Side-chain chemistry at a nanobody interface with YoeB

The site on YoeB, an endoribonuclease from Actinomycetota, poses a mixed chemical problem. Leucines from a loop and neighbouring strands offer a greasy surface, while charged side chains and backbone groups nearby need water or hydrogen-bonding partners. A binder has to cover the first without stranding the second.

Target sequence: MRLVFTPRGWKDYVWWQANDRATLKRINRLIDDALRDPTTGIGKPEPLRHLLAGCWSRRIDEEHRLVYLVDGEDLIVLQARYHYEA

Starting nanobody (VHH) sequence: EVQLVESGGGVVQPGGSLRLSCAASGFTLSLYFNYWYRQAAGIERELIASIIGSVPPYYVDSVKGRFTISRDNSENTMYLQMNSLRAEDTGLYYCAAGQLGPPGMQVYWGQGTLVTVSS

Co-folded model of the target and the binder:
């Protein structure tokens, strides 16, 4: 499965790289686990609803979520900072 | 300029079919969440169908099995095939496109196309 970042996903990822490497290590573990199995694993994977139907969320911490979807062979990271408004 | 333009609305008898189109310009539909909403008189718009990438589409229960959302990336256009139409399907149909940004989802709207199912 290929790893793909949207512009927002990449901006968030780079923000963590520059500002909080401990949190980036957790994000990397979440991404690796999502690549192995998009729907089960660490971070309490949850399917999203309504406007984000088709996407999944994993918990980075109380404030931040990893939002992603699977499109064919691609795991697409849409967001890795802040909460989504579902 | 970002623009969504719906077409294909009209008057149809119960049990009939219509195909709505939503042509996008100024952005690439496949990079956005794609939605169809409808609005009956006196009611708020309701999400009825959505598609993102190659993920199986979402439908609300009231249209599931009767409506099919699809997208043609080469034409930058999405569609709503509506079969087995009922009087309660009458309303103004909007296409919409969404993108995650700070804060939350940014949504662009079409102007709507009218569907009337006459009994």
């Amino acid at each position: 499965m290929r790893l793909v970042f949207t512009p927002r996903g990449w901006k968030d990822y780079v923000w963590w790289q520059a500002n909080d490497r401990a949190t980036l290590k957790r994000i990397n573990r979440l991404i690796d686990d999502a690549l192995r199995d998009p729907t089960t694993g660490i971070g309490k994977p949850e399917p999203l609803r309504h406007l984000l139907a088709g996407c999944w969320s994993r918990r980075i911490d109380e404030e931040h979520r990893l939002v992603y979807l699977v499109d064919g062979e691609d795991l697409i990271v849409l967001q890795a900072r802040y909460h989504y408004e579902a | 300029e970002v623009q969504l333009v719906e077409s294909g609305g009209g008057v149809v008898q119960p049990g009939g079919s219509l195909r709505l189109s939503c042509a996008a310009s100024g952005f690439t539909l496949s990079l956005y969440f794609n939605y169809w909403y409808r609005q009956a008189a006196g009611i708020e718009r309701e999400l009825i169908a959505s598609i993102i990438g190659s993920v199986p589409p979402y439908y609300v229960d009231s249209v599931k099995g009767r409506f099919t959302i699809s997208r043609d990336n080469s034409e930058n256009t999405m569609y709503l095939q509506m079969n087995s139409l009922r009087a309660e399907d009458t309303g103004l149909y909007y296409c919409a496109a969404g993108q995650l940004g700070p804060p939350g989802m940014q949504v662009y709207w079409g102007q709507g196309t009218l569907v009337t199912v006459s009994s």

All structures and binding outcomes here are computed predictions, untested by experiment. Residues are numbered sequentially along each chain, not by an antibody scheme. Substitutions are always in the binder, and each variant is compared with the baseline, the best design so far.

1. Q: Phe33 in CDR1 rests against target Leu52, Cys55 and Leu78. Might Phe33Glu make the nanobody a weaker binder? A: Yes, a far weaker one is predicted, and the baseline stays. The variant has no reliable placement on the target. The likely reason is that a carboxylate is costly to strip of water and cannot replace an aromatic ring among nonpolar side chains.

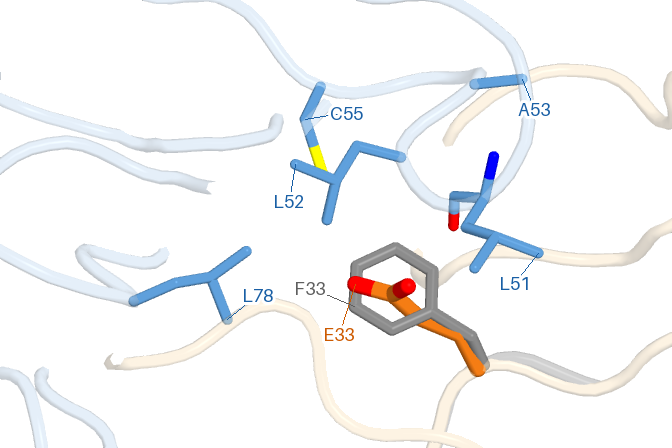
Phe33Glu laid onto the earlier pose, with the old side chain gray, the new one orange, and target residues including Leu52, Cys55 and Leu78 blue. In every panel, a dashed line is a polar contact in that particular model; some don't hold up in repeat predictions, and the text doesn't count them.

2. Q: In CDR3, Pro102 grazes target Arg8 and Gly104 grazes target Glu85. With Pro102Asp + Gly104Leu, is binding tightened or loosened? A: Loosened, by the look of the prediction. Asp102 still only brushes Arg8, despite their opposite charges, while Leu104 settles against Glu85. Losing proline and glycine may disturb the loop's shape, but the two effects cannot be separated here.

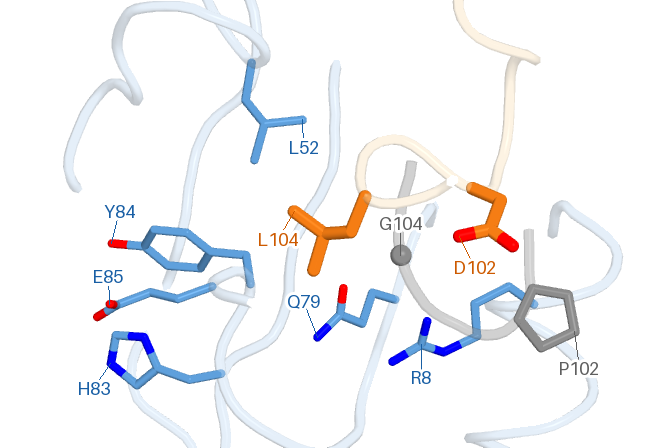
Pro102Asp + Gly104Leu near target Arg8 and Glu85, with the old binder laid onto the new pose.

3. Q: Tyr35 in CDR1 lies against target Leu51 and hydrogen-bonds to its backbone. Does Tyr35Trp confer improved recognition? A: No, predicted recognition worsens greatly. No dependable binding geometry emerges. Tryptophan is bulkier and lacks the hydroxyl, so it probably cannot reproduce tyrosine's combination of fit and hydrogen bonding.

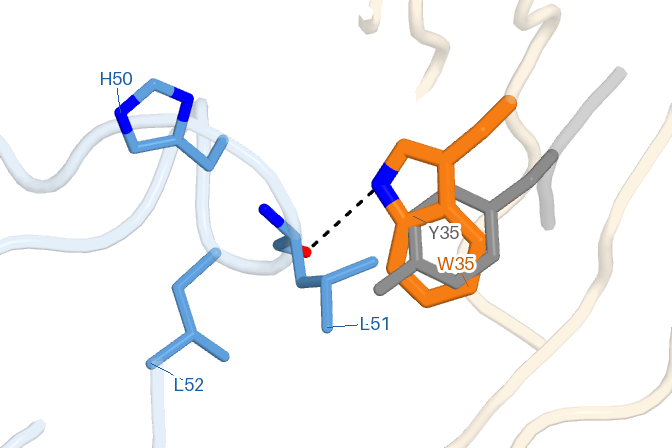
Tyr35Trp beside target His50, Leu51 and Leu52.

4. Q: Gly104 in CDR3 makes only glancing contact with target Glu85. Is Gly104Arg positive, negative or null for affinity? A: Negative, as modelled. Arg104 hardly engages Glu85, although binder Met105 gains a backbone-to-backbone hydrogen bond with that residue. The contacts do not explain the loss; the loop may need glycine's freedom to bend.

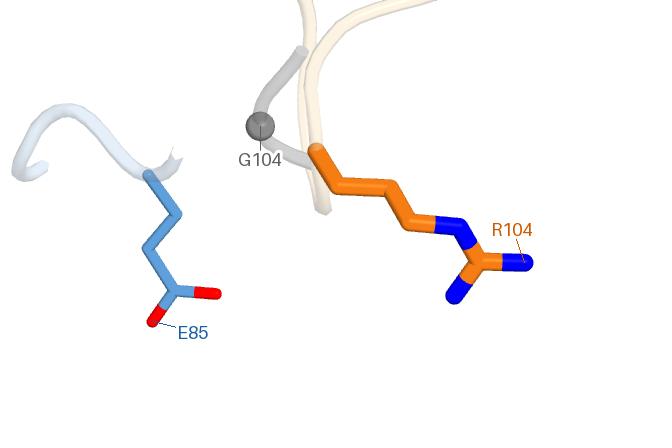
Gly104Arg beside target Glu85.

5. Q: Pro102 in CDR3 just reaches target Arg8. Does Pro102Thr reduce how well the binder holds on? A: Yes, the predicted hold is reduced, and the complex cannot be modelled with confidence. Since proline makes so little contact, its value may lie in the way its ring restrains the backbone.

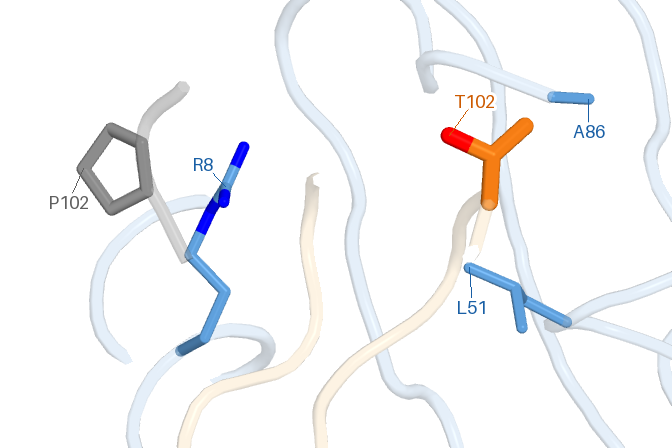
Pro102Thr laid onto the earlier pose, near target Arg8, Leu51 and Ala86.

6. Q: Ile52 in CDR2 leans on Leu69 in a target strand. Would Ile52Trp make this a weaker binder? A: Yes, much weaker in the prediction. No convincing bound arrangement is found. Both side chains are hydrophobic, which suggests a problem of size or shape: the broad indole may not fit where isoleucine does.

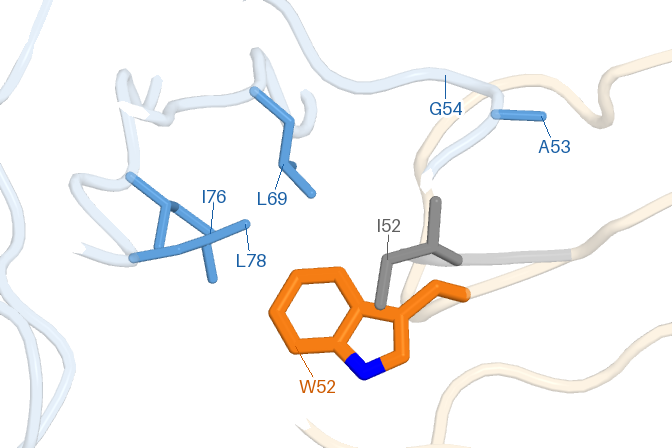
Ile52Trp with target Gly54, Leu69 and Ile76.

7. Q: Tyr58 in CDR2 sits against target Ala53. With Tyr58Asn, is binding tightened or loosened? A: Tightened, according to the prediction, and this variant becomes the baseline. Asn58 keeps the Ala53 contact and gains no new partner, so the cause is uncertain. A compact polar side chain may sit more comfortably beside alanine's methyl group than a large ring does.

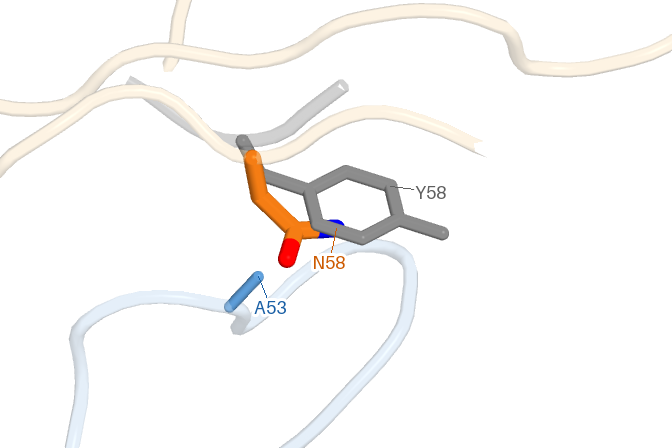
Tyr58Asn beside target Ala53.

8. Q: Gly101 in CDR3 brushes Arg8 on a target helix. Does Gly101Asn improve recognition? A: No, computed recognition worsens. Asn101 stays at the fringe of Arg8. Elsewhere, binder Pro102 meets target Gln79 and Tyr82, and binder Pro103 forms a backbone hydrogen bond with target Glu85. These gains do not explain the decline, but they hint that replacing glycine pushes the loop into a less favorable shape.

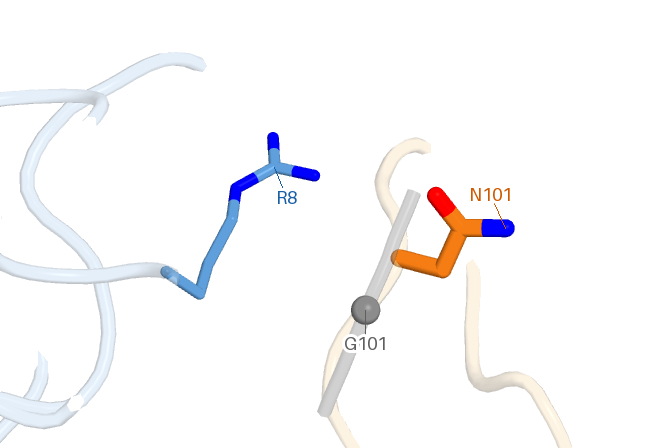
Gly101Asn beside target Arg8.

9. Q: In CDR3, Leu100 nestles against target Leu52 and Leu78, while Gly101 skims target Arg8. How does Leu100Ile + Gly101Asn rate for affinity: positive, negative or null? A: Negative, in the prediction. Ile100 keeps both leucine contacts and adds target Gln79, and Asn101 scarcely meets Arg8. Gly101Asn is already unfavorable alone and could account for the loss, leaving isoleucine's effect unresolved.

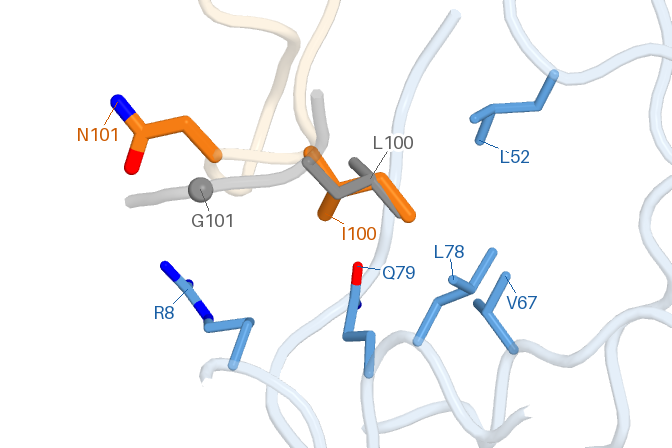
Leu100Ile + Gly101Asn with target Arg8, Leu52, Leu78 and Gln79.

10. Q: Asn58 in CDR2 contacts target Ala53, and Met105 in CDR3 spans target Leu51 and Leu52. Does Asn58Tyr + Met105Leu lessen the binder's hold? A: Yes, the modelled hold is reduced. Tyr58 finds no consistent partner, and Leu105 reaches only Leu51. Undoing the earlier gain at position 58 probably contributes, and leucine's shorter reach may too, although it is not tested alone.

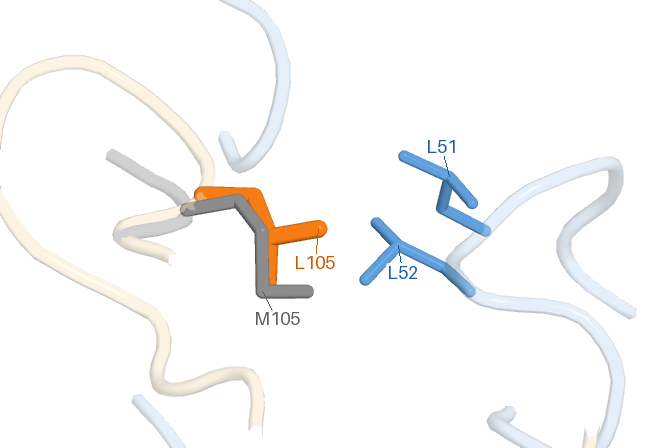
Met105Leu beside target Leu51 and Leu52.

11. Q: In CDR2, Ser50 lightly touches target His50 and Ala53, and Val55 lies over target Gly54. Might Ser50Glu + Val55Tyr give a weaker binder? A: Yes, predicted binding is far weaker, with no trustworthy docking arrangement. Glutamate may bring a charge into a cramped space, or tyrosine may crowd the target backbone at Gly54. Either or both could be responsible.

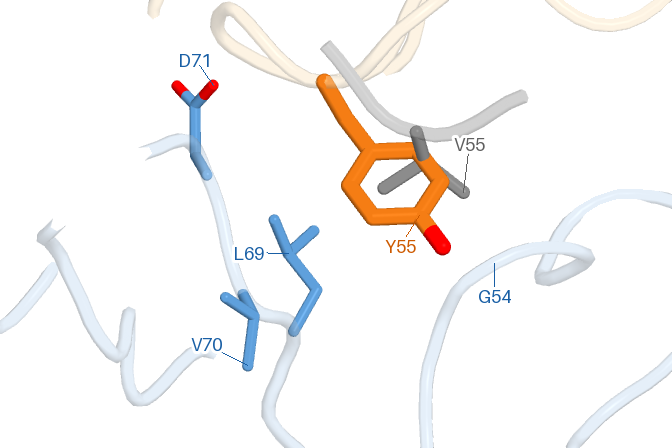
Val55Tyr with target Gly54, Leu69, Val70 and Asp71.

12. Q: Leu100 in CDR3 makes nonpolar contact with target Leu52 and Leu78. Does Leu100Glu tighten or loosen binding? A: It loosens predicted binding sharply, and the binder's position becomes uncertain. As at binder position 33, a charge facing these leucines probably gives up water and receives little in return.

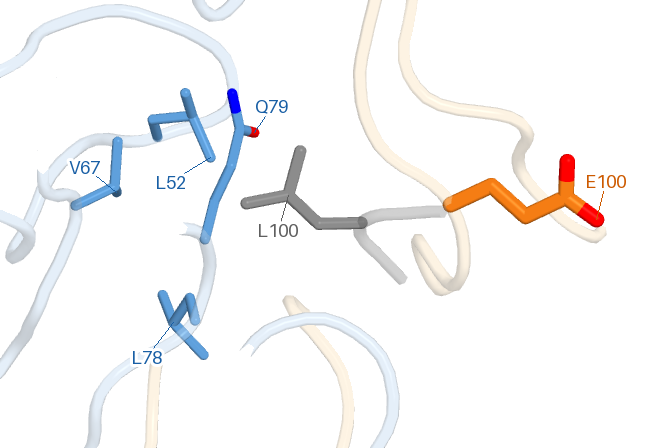
Leu100Glu laid onto the earlier pose, with target Leu52, Val67, Leu78 and Gln79.

13. Q: Pro103 in CDR3 has no lasting contact with the target. Does Pro103Glu confer improved recognition? A: Yes, predicted recognition improves, and Glu103 joins Asn58 in the baseline. Glutamate has no regular partner either, so direct contacts do not explain the gain. A change in loop shape or longer-range electrostatics is possible.

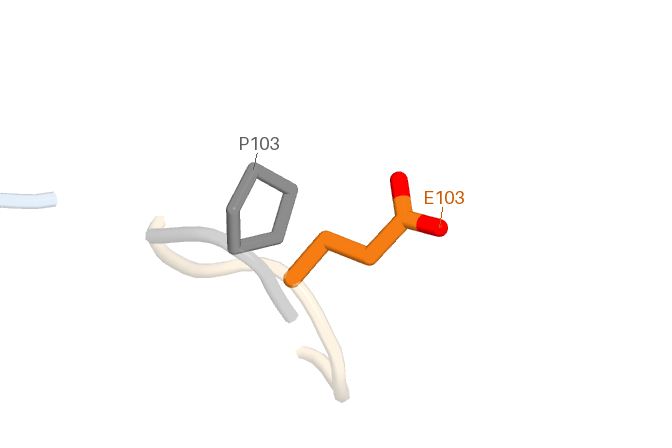
Pro103Glu, with no target residue close enough to be drawn.

14. Q: Ser50 in CDR2 now grazes only target Ala53. Is Ser50Met positive, negative or null for affinity? A: Negative, as computed. Met50 makes fuller contact with Ala53, which by itself would not suggest a loss. The longer side chain may crowd a space better suited to serine.

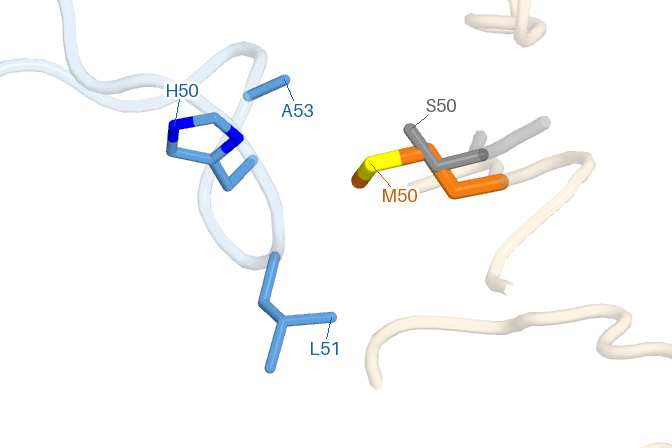
Ser50Met with target His50, Leu51 and Ala53.

15. Q: Ser54 in CDR2 hydrogen-bonds to target Asp71 through both backbone and side chain, and also to the backbone of target Gly72. Does Ser54Thr reduce the binder's hold? A: No, the predicted hold is about the same, and the baseline keeps serine. Thr54 retains the bonds to Asp71, though the one to Gly72 is absent. The shared hydroxyl probably makes the exchange tolerable.

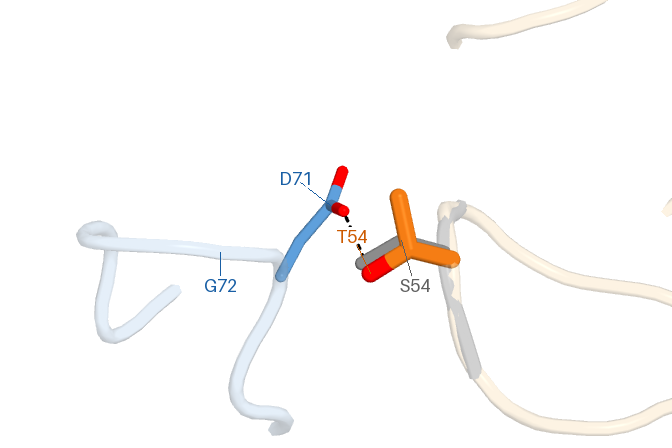
Ser54Thr beside target Asp71 and Gly72.

16. Q: In CDR2, Ile52 meets target Leu69 and Asn58 meets target Ala53. Would Ile52Tyr + Asn58Phe weaken binding? A: Yes, a far weaker binder is expected. Both rings keep those partners, and binder Phe33, Tyr37 and Val55 gain contacts with target Leu69, Leu51 and Asp71, respectively. The contacts leave the loss unexplained. Bulk may distort the fit, consistent with the poorer results for Trp52 and Tyr58, but neither substitution is isolated.

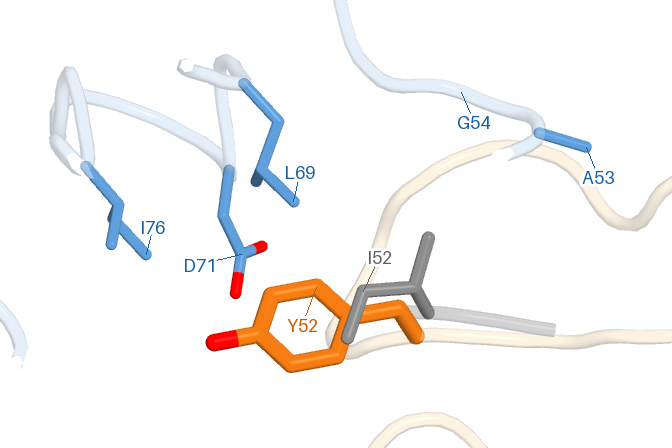
Ile52Tyr with target Ala53, Gly54, Leu69 and Asp71.

17. Q: Ser54 in CDR2 bonds to target Asp71 and Gly72, while Leu100 in CDR3 rests on target Leu52 and Leu78. With Ser54Thr + Leu100Ile, is binding tightened or loosened? A: Tightened, as modelled, and both substitutions enter the baseline. Thr54 preserves all of serine's hydrogen bonds, and Ile100 adds target Arg8 to its leucine contacts. Because Ser54Thr alone changes little, isoleucine's different branching probably supplies the gain, though it may depend on the pairing.

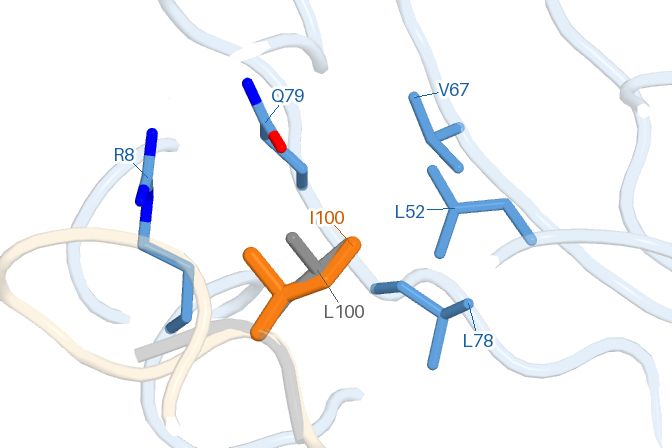
Leu100Ile with target Arg8, Leu52 and Leu78.

18. Q: Phe33 in CDR1 covers target Leu52, Cys55 and Leu78, and Thr54 in CDR2 bonds to target Asp71 and Gly72. Does Phe33Leu + Thr54Leu improve recognition? A: No, predicted recognition is much worse, and the baseline stands. The variant settles into no credible complex. Leucine offers less surface than the ring at position 33 and no hydroxyl at position 54, and either loss could matter.

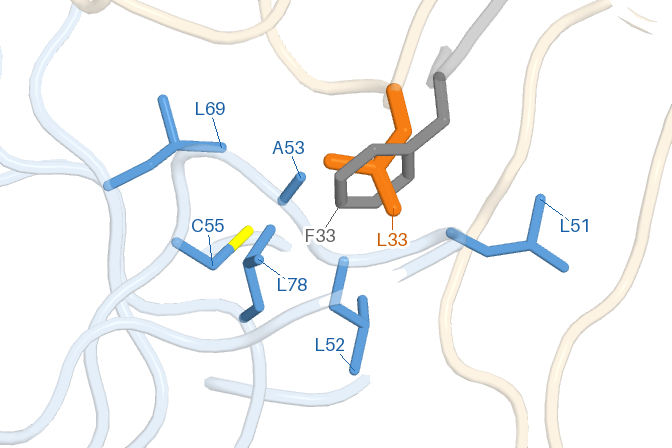
Phe33Leu with target Leu52, Cys55 and Leu78.

The best design overall carries Ser54Thr + Tyr58Asn + Leu100Ile + Pro103Glu. It is predicted to bind far better than the starting nanobody, with moderate confidence in the modelled interface.

Final sequence: EVQLVESGGGVVQPGGSLRLSCAASGFTLSLYFNYWYRQAAGIERELIASIIGTVPPNYVDSVKGRFTISRDNSENTMYLQMNSLRAEDTGLYYCAAGQIGPEGMQVYWGQGTLVTVSS

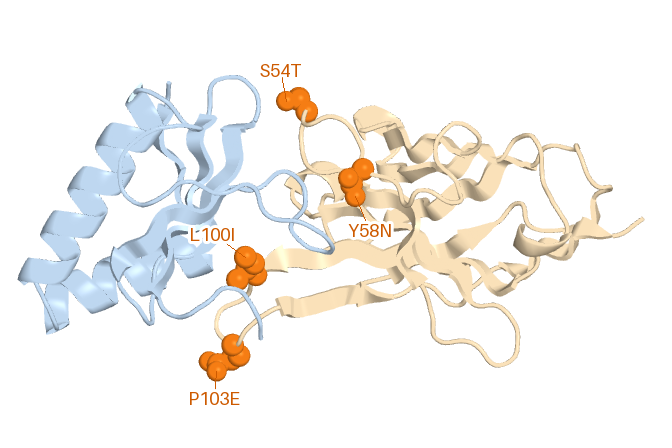
The whole final complex, with the target pale blue, the binder pale orange and the side chains that differ from the start as orange spheres.

The predictions favor a closely fitted hydrophobic centre. Binder Phe33 and Ile100 share target Leu52 and Leu78, while Tyr35, Met105 and framework Leu47 gather around target Leu51. Hydrogen bonds complete the interface: Tyr35 reaches the backbone of target Leu51, a small hydroxyl-bearing residue at 54 engages target Asp71 and Gly72, and the Gly101 backbone meets target Arg8.

Around these, the predictions favor a small serine at binder position 50, isoleucine over tryptophan at 52, and asparagine over tyrosine at 58. In CDR3 they favor keeping Gly101, Pro102 and Gly104, with glutamate at 103, clear of the target. They disfavor negative charge at 33 or 100 and extra bulk at 35, 50 or 52, and added contacts alone are no assurance of better predicted binding.